The target is a pentapeptide repeat-containing protein from Ceratodon purpureus.

Target sequence: MCNFSNDMTNLKGKTLSSALMSDAKFDGADMTAVIMSKAYAVGASFKGTIFRNAVVDRVAFDKSDMRGVQFISTVLISGSTFEGANLEGASFEEALIGYVDIQKLCRNATLPEESRIDLACKP

Starting nanobody, numbered sequentially: QVQLQESGGGLVQAGGSLRLSCAASGSISTIPMNTWYRQAPGKQREWVATMSYKGRADYASSVEGRFTLSRDNAKNTVYLQMNSLKPEDTAVYYCNLLDLRGDYWGQGTQVTVSS

The two are predicted to dock like this:
């Protein structure tokens, strides 16, 4: 496996609230139990990143590369934005997301069908 | 208002066990997340373990296999079972509750592990 990122491979339990992460690369990072409320991650890369049990509310993910991202049991995804984000292969298993945020997420054309089912997107 | 009370701390010899409790009281909704942190003197606060509203638990690598989270929903209490304790586990342990209405903290309970 080629290593295309050495930046932040194990961030389990870290607090990154209000962090400025624009254009940063977190591909393959383990962000289990990370707290990143209010982070600004526009244009960042989270390919294959694991957000299990993470708190990801009020985060700007706009224009980010999130292919294969895993939001597993992610709590309080509220106020987060994904405009222009690439969500191909993204998983939202057991994610806790508010109704309004679900509606916005469901409008992202890259959201995979399995995730549309998990989020109960309307046809 | 939610109030958290940690208990179960104390002095124990290395290799021993303790069970910490974090009891929530007051007006609480469905609890979305419970987290334990610890802070040793002169060190930064360190994440220990988190349990989501679905009961999925995750642990810091330094404690995985030795510590176990559990929850008693009838008592609004989360437990941290700490086995095979090491002197490096000595710290004040803090319970955190993330509820939809707020972020609540207990006062902490001291755990001291003697060699």
């Amino acid at each position: 496996m080629c290593n295309f990122s050495n930046d932040m491979t194990n961030l389990k339990g870290k607090t990154l609230s209000s962090a400025l992460m624009s254009d940063a690369k977190f591909d393959g990072a383990d962000m289990t139990a990370v707290i990143m409320s209010k982070a600004y991650a526009v244009g960042a890369s989270f390919k294959g990143t694991i957000f299990r049990n993470a708190v990801v509310d009020r985060v700007a993910f706009d224009k980010s590369d999130m292919r294969g991202v895993q939001f597993i049991s992610t709590v309080l995804i509220s106020g987060s934005t994904f405009e222009g984000a690439n969500l191909e292969g993204a998983s939202f298993e057991e994610a806790l997301i508010g109704y309004v945020d679900i509606q916005k997420l469901c409008r992202n054309a890259t959201l995979p069908e399995e995730s549309r089912i998990d989020l109960a997107c309307k046809p | 208002q939610v109030q958290l009370q940690e208990s179960g701390g104390g002095l124990v010899q290395a290799g021993g066990s303790l069970r910490l409790s974090c009891a929530a009281s007051g007006s609480i909704s469905t609890i979305p997340m419970n987290t334990w942190y610890r802070q040793a003197p002169g060190k930064q606060r360190e994440w220990v373990a988190t349990m989501s509203y679905k009961g999925r638990a995750d642990y810091a690598s330094s404690v995985e296999g030795r510590f176990t989270l559990s929850r008693d929903n009838a008592k609004n209490t989360v437990y941290l079972q700490m086995n095979s304790l090491k002197p490096e586990d000595t710290a004040v342990y803090y319970c955190n509750l993330l509820d939809l209405r707020g972020d609540y903290w207990g006062q902490g309970t001291q755990v001291t592990v003697s060699s």

All structures and shifts in binding are computed predictions, and none has been checked by experiment.

The first trial changes binder isoleucine 31 to arginine, and the variant ranks above the starting design for predicted binding. Neither side chain at this CDR1 position holds a steady target contact, so the contacts do not explain the gain. Arg31 enters the baseline.

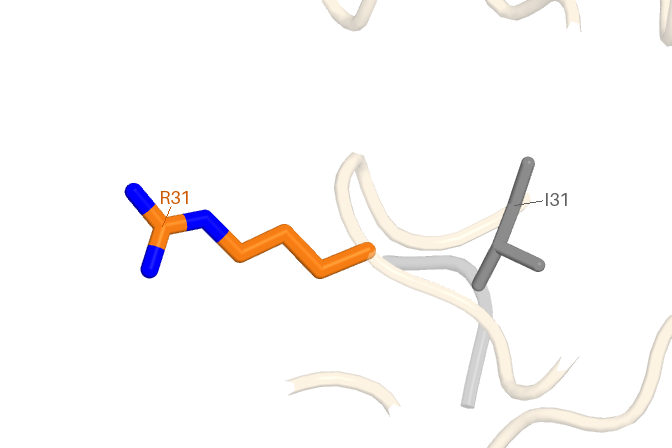
Isoleucine 31 (gray) to arginine (orange), with no target residue near enough to draw in the blue used for the target. The close-ups each come from a single predicted structure, whose polar contacts are dashed; the text goes by what most predictions agree on, which may be fewer bonds.

Taken together, serine 52 to histidine and arginine 56 to glutamate, both in CDR2, are predicted to disfavor binding strongly. No reliable complex emerges. In the baseline, binder Ser52 only grazes target Asn53 and Ser73. Binder Arg56 lies against target Arg52 and Ile72, hydrogen-bonds to Ser73 and, through its own backbone, to Asn53, and forms salt bridges with Glu93 and Glu94. Glutamate would probably repel that acidic pair, although the bulky histidine may also contribute.

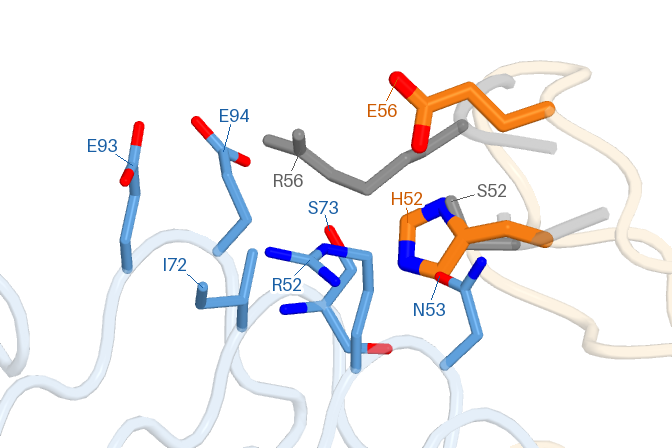
Serine 52 to histidine and arginine 56 to glutamate, with target Arg52, Ser73, Glu93 and Glu94.

With tyrosine 59 to isoleucine in CDR2 and leucine 98 to valine in CDR3, the binder's modelled hold is weaker. Position 59 loses a slight contact with target Lys12. Position 98 trades target Val55 and Val75 for Leu76, while binder Tyr37 reaches target Ile35. The hydrophobic contacts are rearranged, but this trial cannot assign the loss to either change.

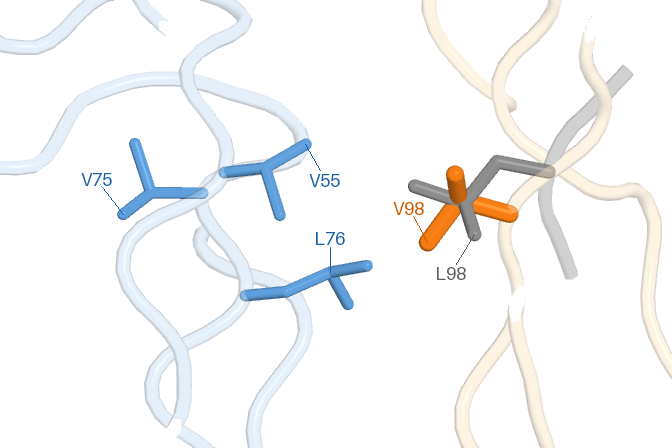
Leucine 98 to valine, with target Val55, Val75 and Leu76.

Benchmarked against the baseline, lysine 54 to asparagine (CDR2) with aspartate 99 to glutamate (CDR3) ranks far lower for predicted binding. Binder Asn54 hydrogen-bonds to target Glu94, where lysine rested, and position 99 has no steady contact in either form. Elsewhere, binder Met33 loses target Val75 and binder Arg56 loses target Ile72, while new contacts form with target Thr74 and Leu96. This shift, or the removal of a positive charge beside Glu94, may outweigh the new bond.

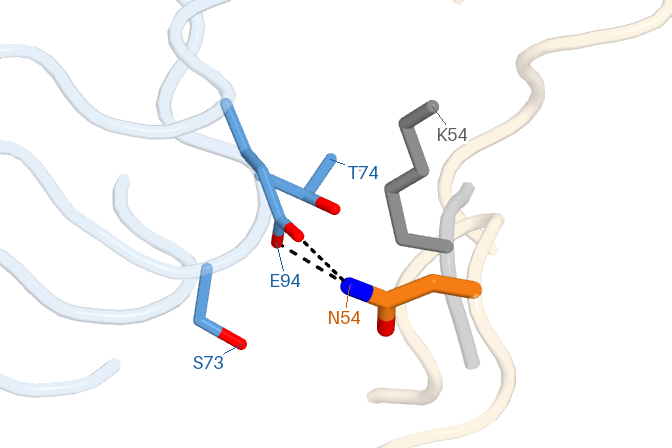
Lysine 54 to asparagine, with target Ser73, Thr74 and Glu94.

In combination, tyrosine 53 to aspartate (CDR2) and leucine 100 to arginine (CDR3) appear highly unfavorable in the prediction, which finds no dependable pose. Binder Tyr53 normally covers target Leu96 and hydrogen-bonds to the Glu94 backbone, while binder Leu100 brushes target Ile77 and Leu96. Charged replacements plausibly suit this hydrophobic patch poorly.

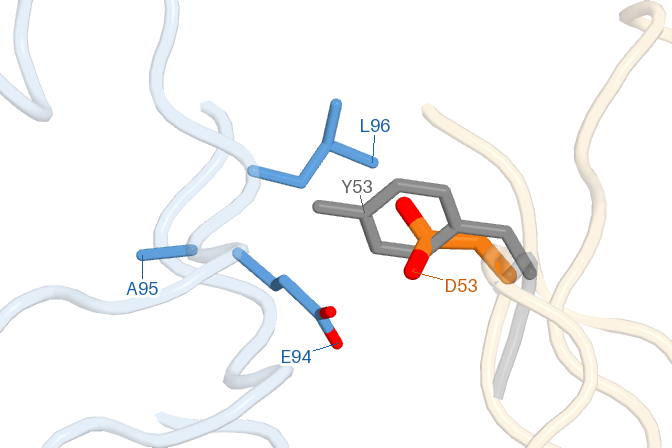
Tyrosine 53 to aspartate, overlaid on the baseline pose, with target Glu94, Ala95 and Leu96.

When lysine 54 to asparagine is paired with aspartate 58 to histidine, the computed hold is much weaker and the binder's placement is uncertain. Binder Asp58, in CDR2, contacts target Thr32, forms a salt bridge with Arg52 and hydrogen-bonds to Asn53. Histidine lacks the negative charge for that bridge. However, Asn54 has already appeared in a large loss, so histidine's share is unclear.

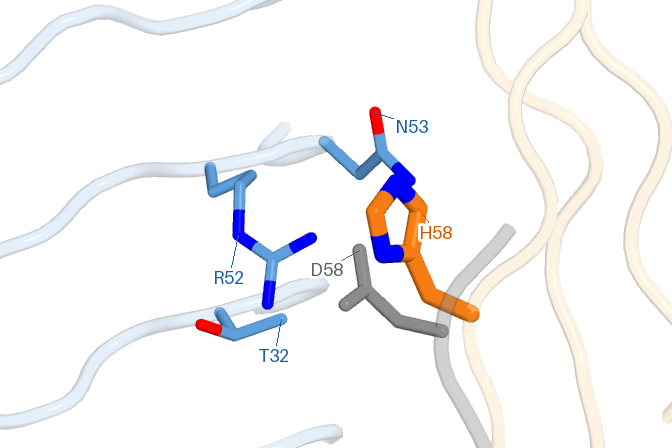
Aspartate 58 to histidine, overlaid on the baseline pose, with target Thr32, Arg52 and Asn53.

The variant carrying arginine 56 to threonine and leucine 100 to valine ranks below the baseline for predicted binding. Binder Val100 settles against target Leu96, but Thr56 only skims target Arg52 and Asn53. The short, neutral threonine forfeits arginine's salt bridges and hydrogen bonds, which probably costs more than is saved by removing a like charge near target Arg52.

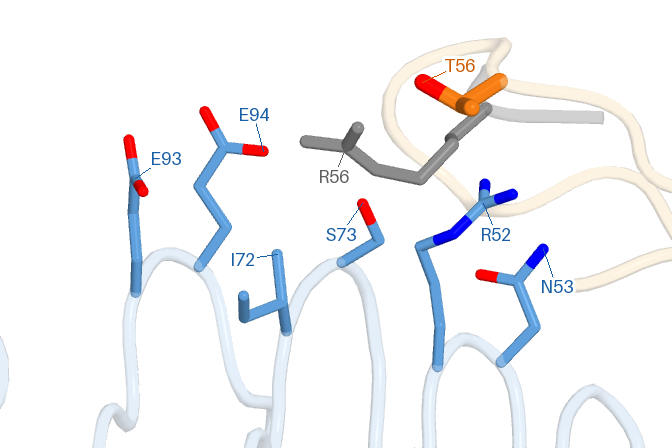
Arginine 56 to threonine, with target Arg52, Asn53, Glu93 and Glu94.

Taken on its own, leucine 98 to glycine is predicted to disfavor binding strongly and leaves no trustworthy pose. Glycine has no side chain to replace leucine against target Val55 and Val75, and it may also loosen CDR3. The position seems to need some hydrophobic bulk.

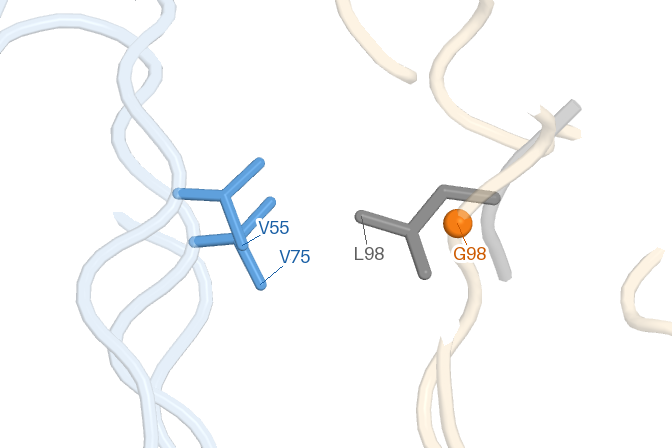
Leucine 98 to glycine, with target Val55 and Val75.

With threonine 50 to leucine and tyrosine 59 to phenylalanine, both in CDR2, the modelled hold is far weaker and no convincing complex forms. Binder Thr50 sits against target Asn53, where a larger, nonpolar leucine may not fit. Phenylalanine removes only a hydroxyl from a residue that scarcely meets target Lys12, but neither change is isolated.

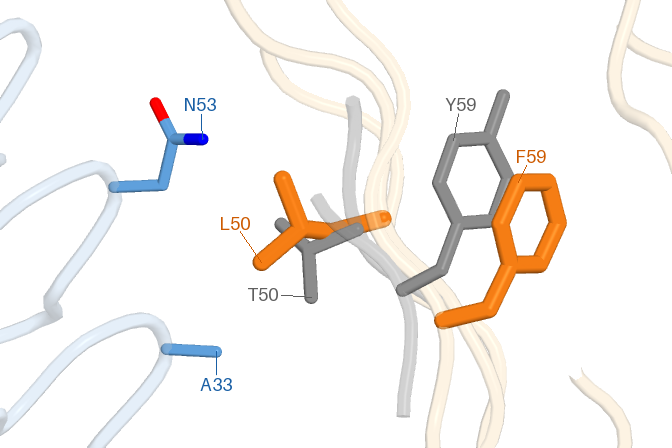
Threonine 50 to leucine and tyrosine 59 to phenylalanine, with target Ala33 and Asn53.

Compared with the baseline, methionine 33 to serine plus leucine 100 to methionine ranks far lower for predicted binding, without a credible pose. Binder Met33 reaches from CDR1 to target Asn53 and Val75, a space that serine is probably too small to fill. The change at 100 is chemically milder, though it could contribute.

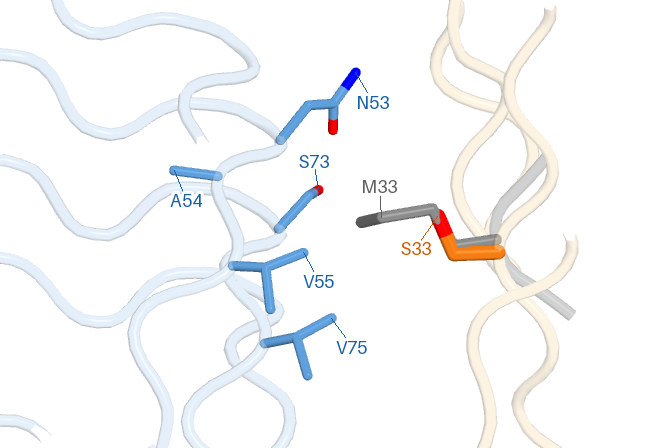
Methionine 33 to serine, overlaid on the baseline pose, with target Asn53, Val55 and Val75.

Jointly, arginine 56 to tyrosine and leucine 98 to glutamine appear to disfavor binding in the model. Of arginine's contacts, binder Tyr56 retains only the backbone hydrogen bond to target Asn53, which needs no particular side chain. Binder Gln98 keeps target Val75 but loses Val55, and binder Tyr37 again meets target Ile35. Lost charge pairing and reduced hydrophobic contact are both plausible causes.

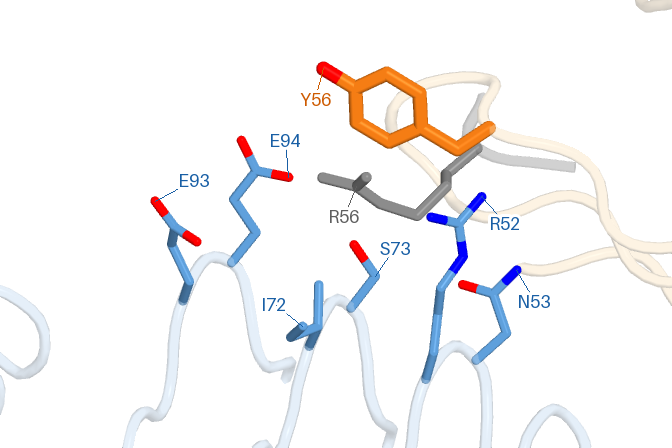
Arginine 56 to tyrosine, with target Arg52, Asn53, Glu93 and Glu94.

In the variant with aspartate 58 to glutamate and leucine 98 to serine, the predicted hold is much weaker and the pose is unresolved. Glutamate keeps the charge, but its extra length may disturb the bonds to target Arg52 and Asn53. Serine, like glycine, removes bulk beside target Val55 and Val75 and could account for the loss alone.

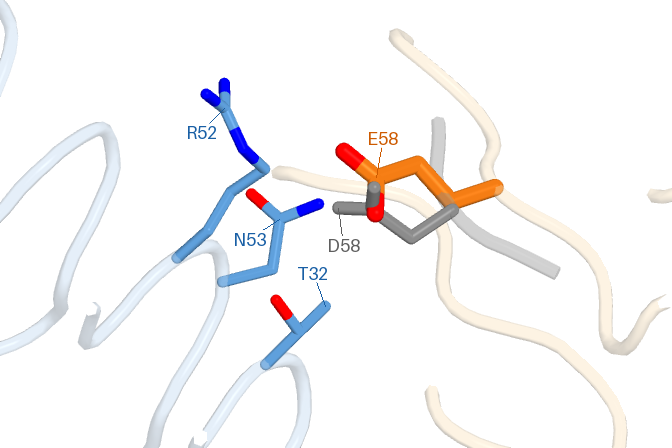
Aspartate 58 to glutamate, with target Thr32, Arg52 and Asn53.

Benchmarked against the baseline, alanine 57 to threonine with aspartate 99 to serine ranks higher for predicted binding. In CDR2, binder Ala57 makes only glancing contact with target Arg52 and Asn53, whereas Thr57 hydrogen-bonds to Arg52 through its own backbone. Position 99 still has no steady contact, and binder Tyr53 loses its bond to the target Glu94 backbone. Threonine may favor a better local backbone geometry, but the credit cannot be divided. Both changes join the baseline.

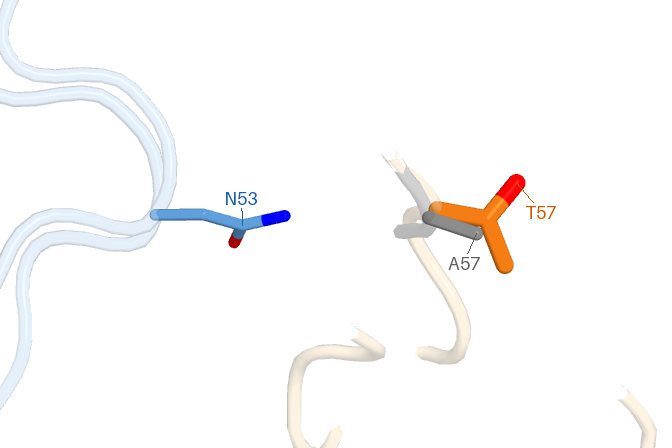
Alanine 57 to threonine, with target Asn53.

Taken together, arginine 56 to glycine and leucine 100 to proline are predicted to disfavor binding heavily, and the binder cannot be placed reliably. Glycine removes the side chain that engages target Ser73, Glu93 and Glu94. Binder Leu100 has no steady contact in this baseline, but proline could distort CDR3.

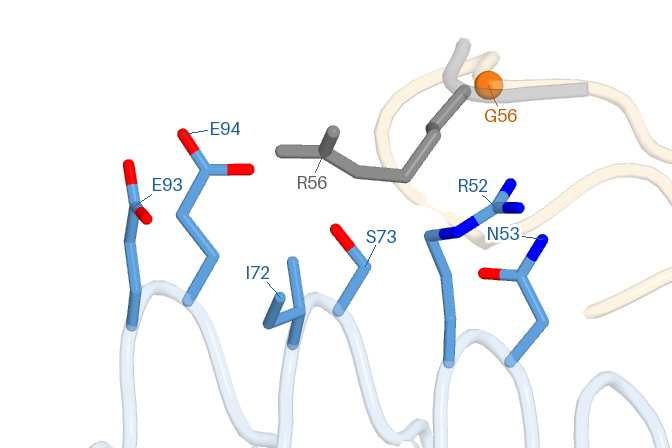
Arginine 56 to glycine, with target Ser73, Glu93 and Glu94.

With proline 32 to tyrosine and leucine 98 to valine, the binder's computed hold is far stronger. Position 32, in CDR1, has no steady target contact before or after. Binder Val98 moves from target Val55 and Val75 to Ile77, and binder Leu100 gains target Ile97. Since Val98 earlier accompanied a loss, its effect seems to be small or to depend on other residues. Both changes are carried forward.

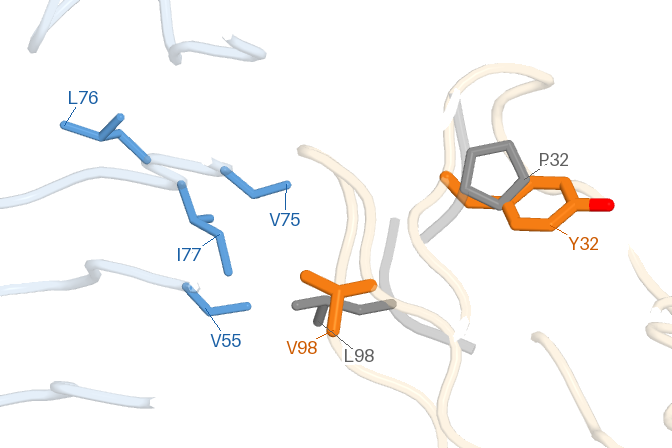
Proline 32 to tyrosine and leucine 98 to valine, with target Val55, Val75, Leu76 and Ile77.

Reverting valine 98 to leucine ranks about equally with the baseline for predicted binding. Binder Leu98 touches target Val55, Val75 and Ile77, and binder Leu100 exchanges target Ile97 for Ile77. Either side chain therefore serves, which points to Tyr32 as the source of the preceding gain. The contacts do not show why, although replacing proline may let CDR1 adopt a better shape. Val98 stays.

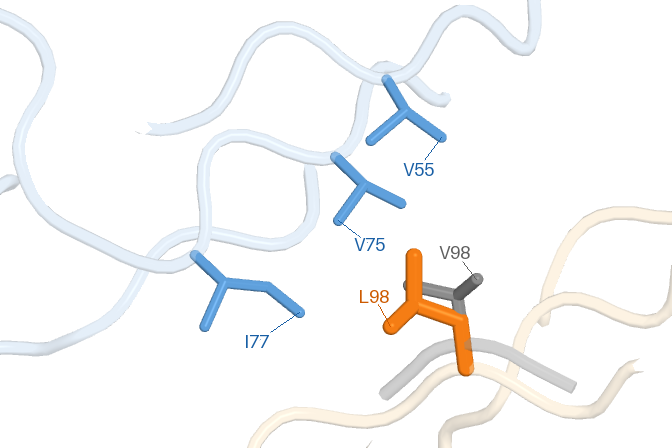
Valine 98 to leucine, with target Val55, Val75 and Ile77.

Taken on its own, serine 52 to threonine is predicted to disfavor binding strongly. The light contact with target Asn53 and Ser73 gives way to contact with Thr74, which binder Met33 and Tyr53 now also meet, and binder Lys54 gains a salt bridge with target Glu94. However, Met33 loses target Val75, Tyr53 loses target Leu96, and binder Arg56 no longer rests against target Arg52. One added methyl group apparently displaces its neighbors, suggesting that the earlier histidine was also too large.

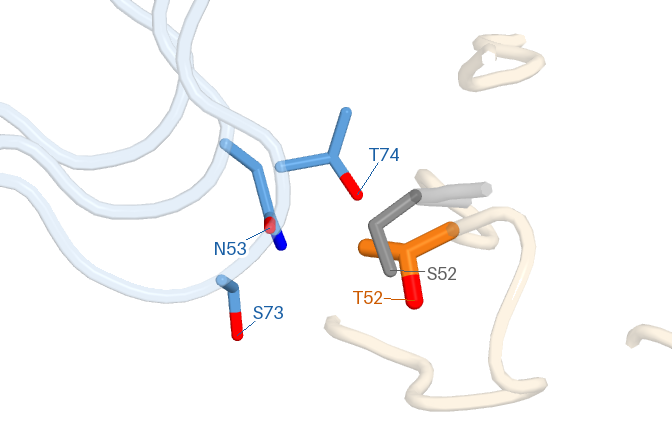
Serine 52 to threonine, with target Asn53, Ser73 and Thr74.

The best design overall carries Arg31, Tyr32, Thr57, Val98 and Ser99. It ranks far above the start for predicted binding and has a confidently modelled interface.

Final sequence: QVQLQESGGGLVQAGGSLRLSCAASGSISTRYMNTWYRQAPGKQREWVATMSYKGRTDYASSVEGRFTLSRDNAKNTVYLQMNSLKPEDTAVYYCNLVSLRGDYWGQGTQVTVSS

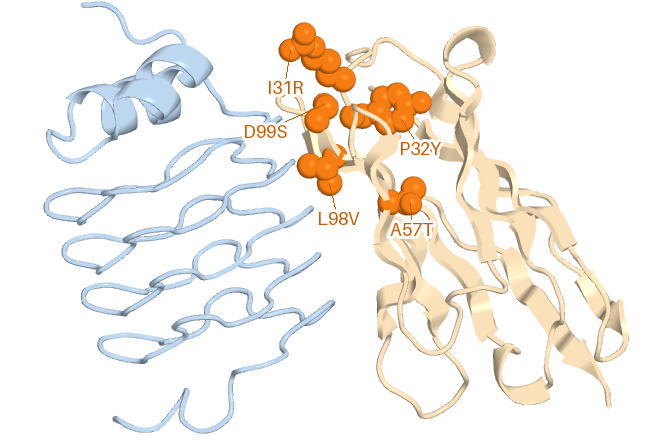
The final complex, with the target pale blue, the binder pale orange and the changed side chains as orange spheres.

The predictions favor a binder whose CDR2 matches the target's charges, with Arg56 pairing with target Glu93 and Glu94, Asp58 pairing with target Arg52, and Lys54 beside target Glu94. Binder Thr57 adds a backbone hydrogen bond. Nonpolar contact comes from binder Met33 at target Val75, Tyr53 and Arg31 at target Leu96, valine or leucine 98 at target Ile77, and Leu100 along target Leu96 to Gly98. Framework Trp47 covers target Lys12, Gly13 and Ala33, but is never varied. Tyrosine is preferred over proline at binder position 32 despite making no steady contact.

The clearest things to avoid are enlarging binder Ser52 and stripping the side chain from position 98. Every variant that replaces binder Met33, Thr50, Tyr53, Lys54, Arg56, Asp58 or Tyr59 also fares worse in the predictions, though always alongside a second change, so the case for keeping each is less direct.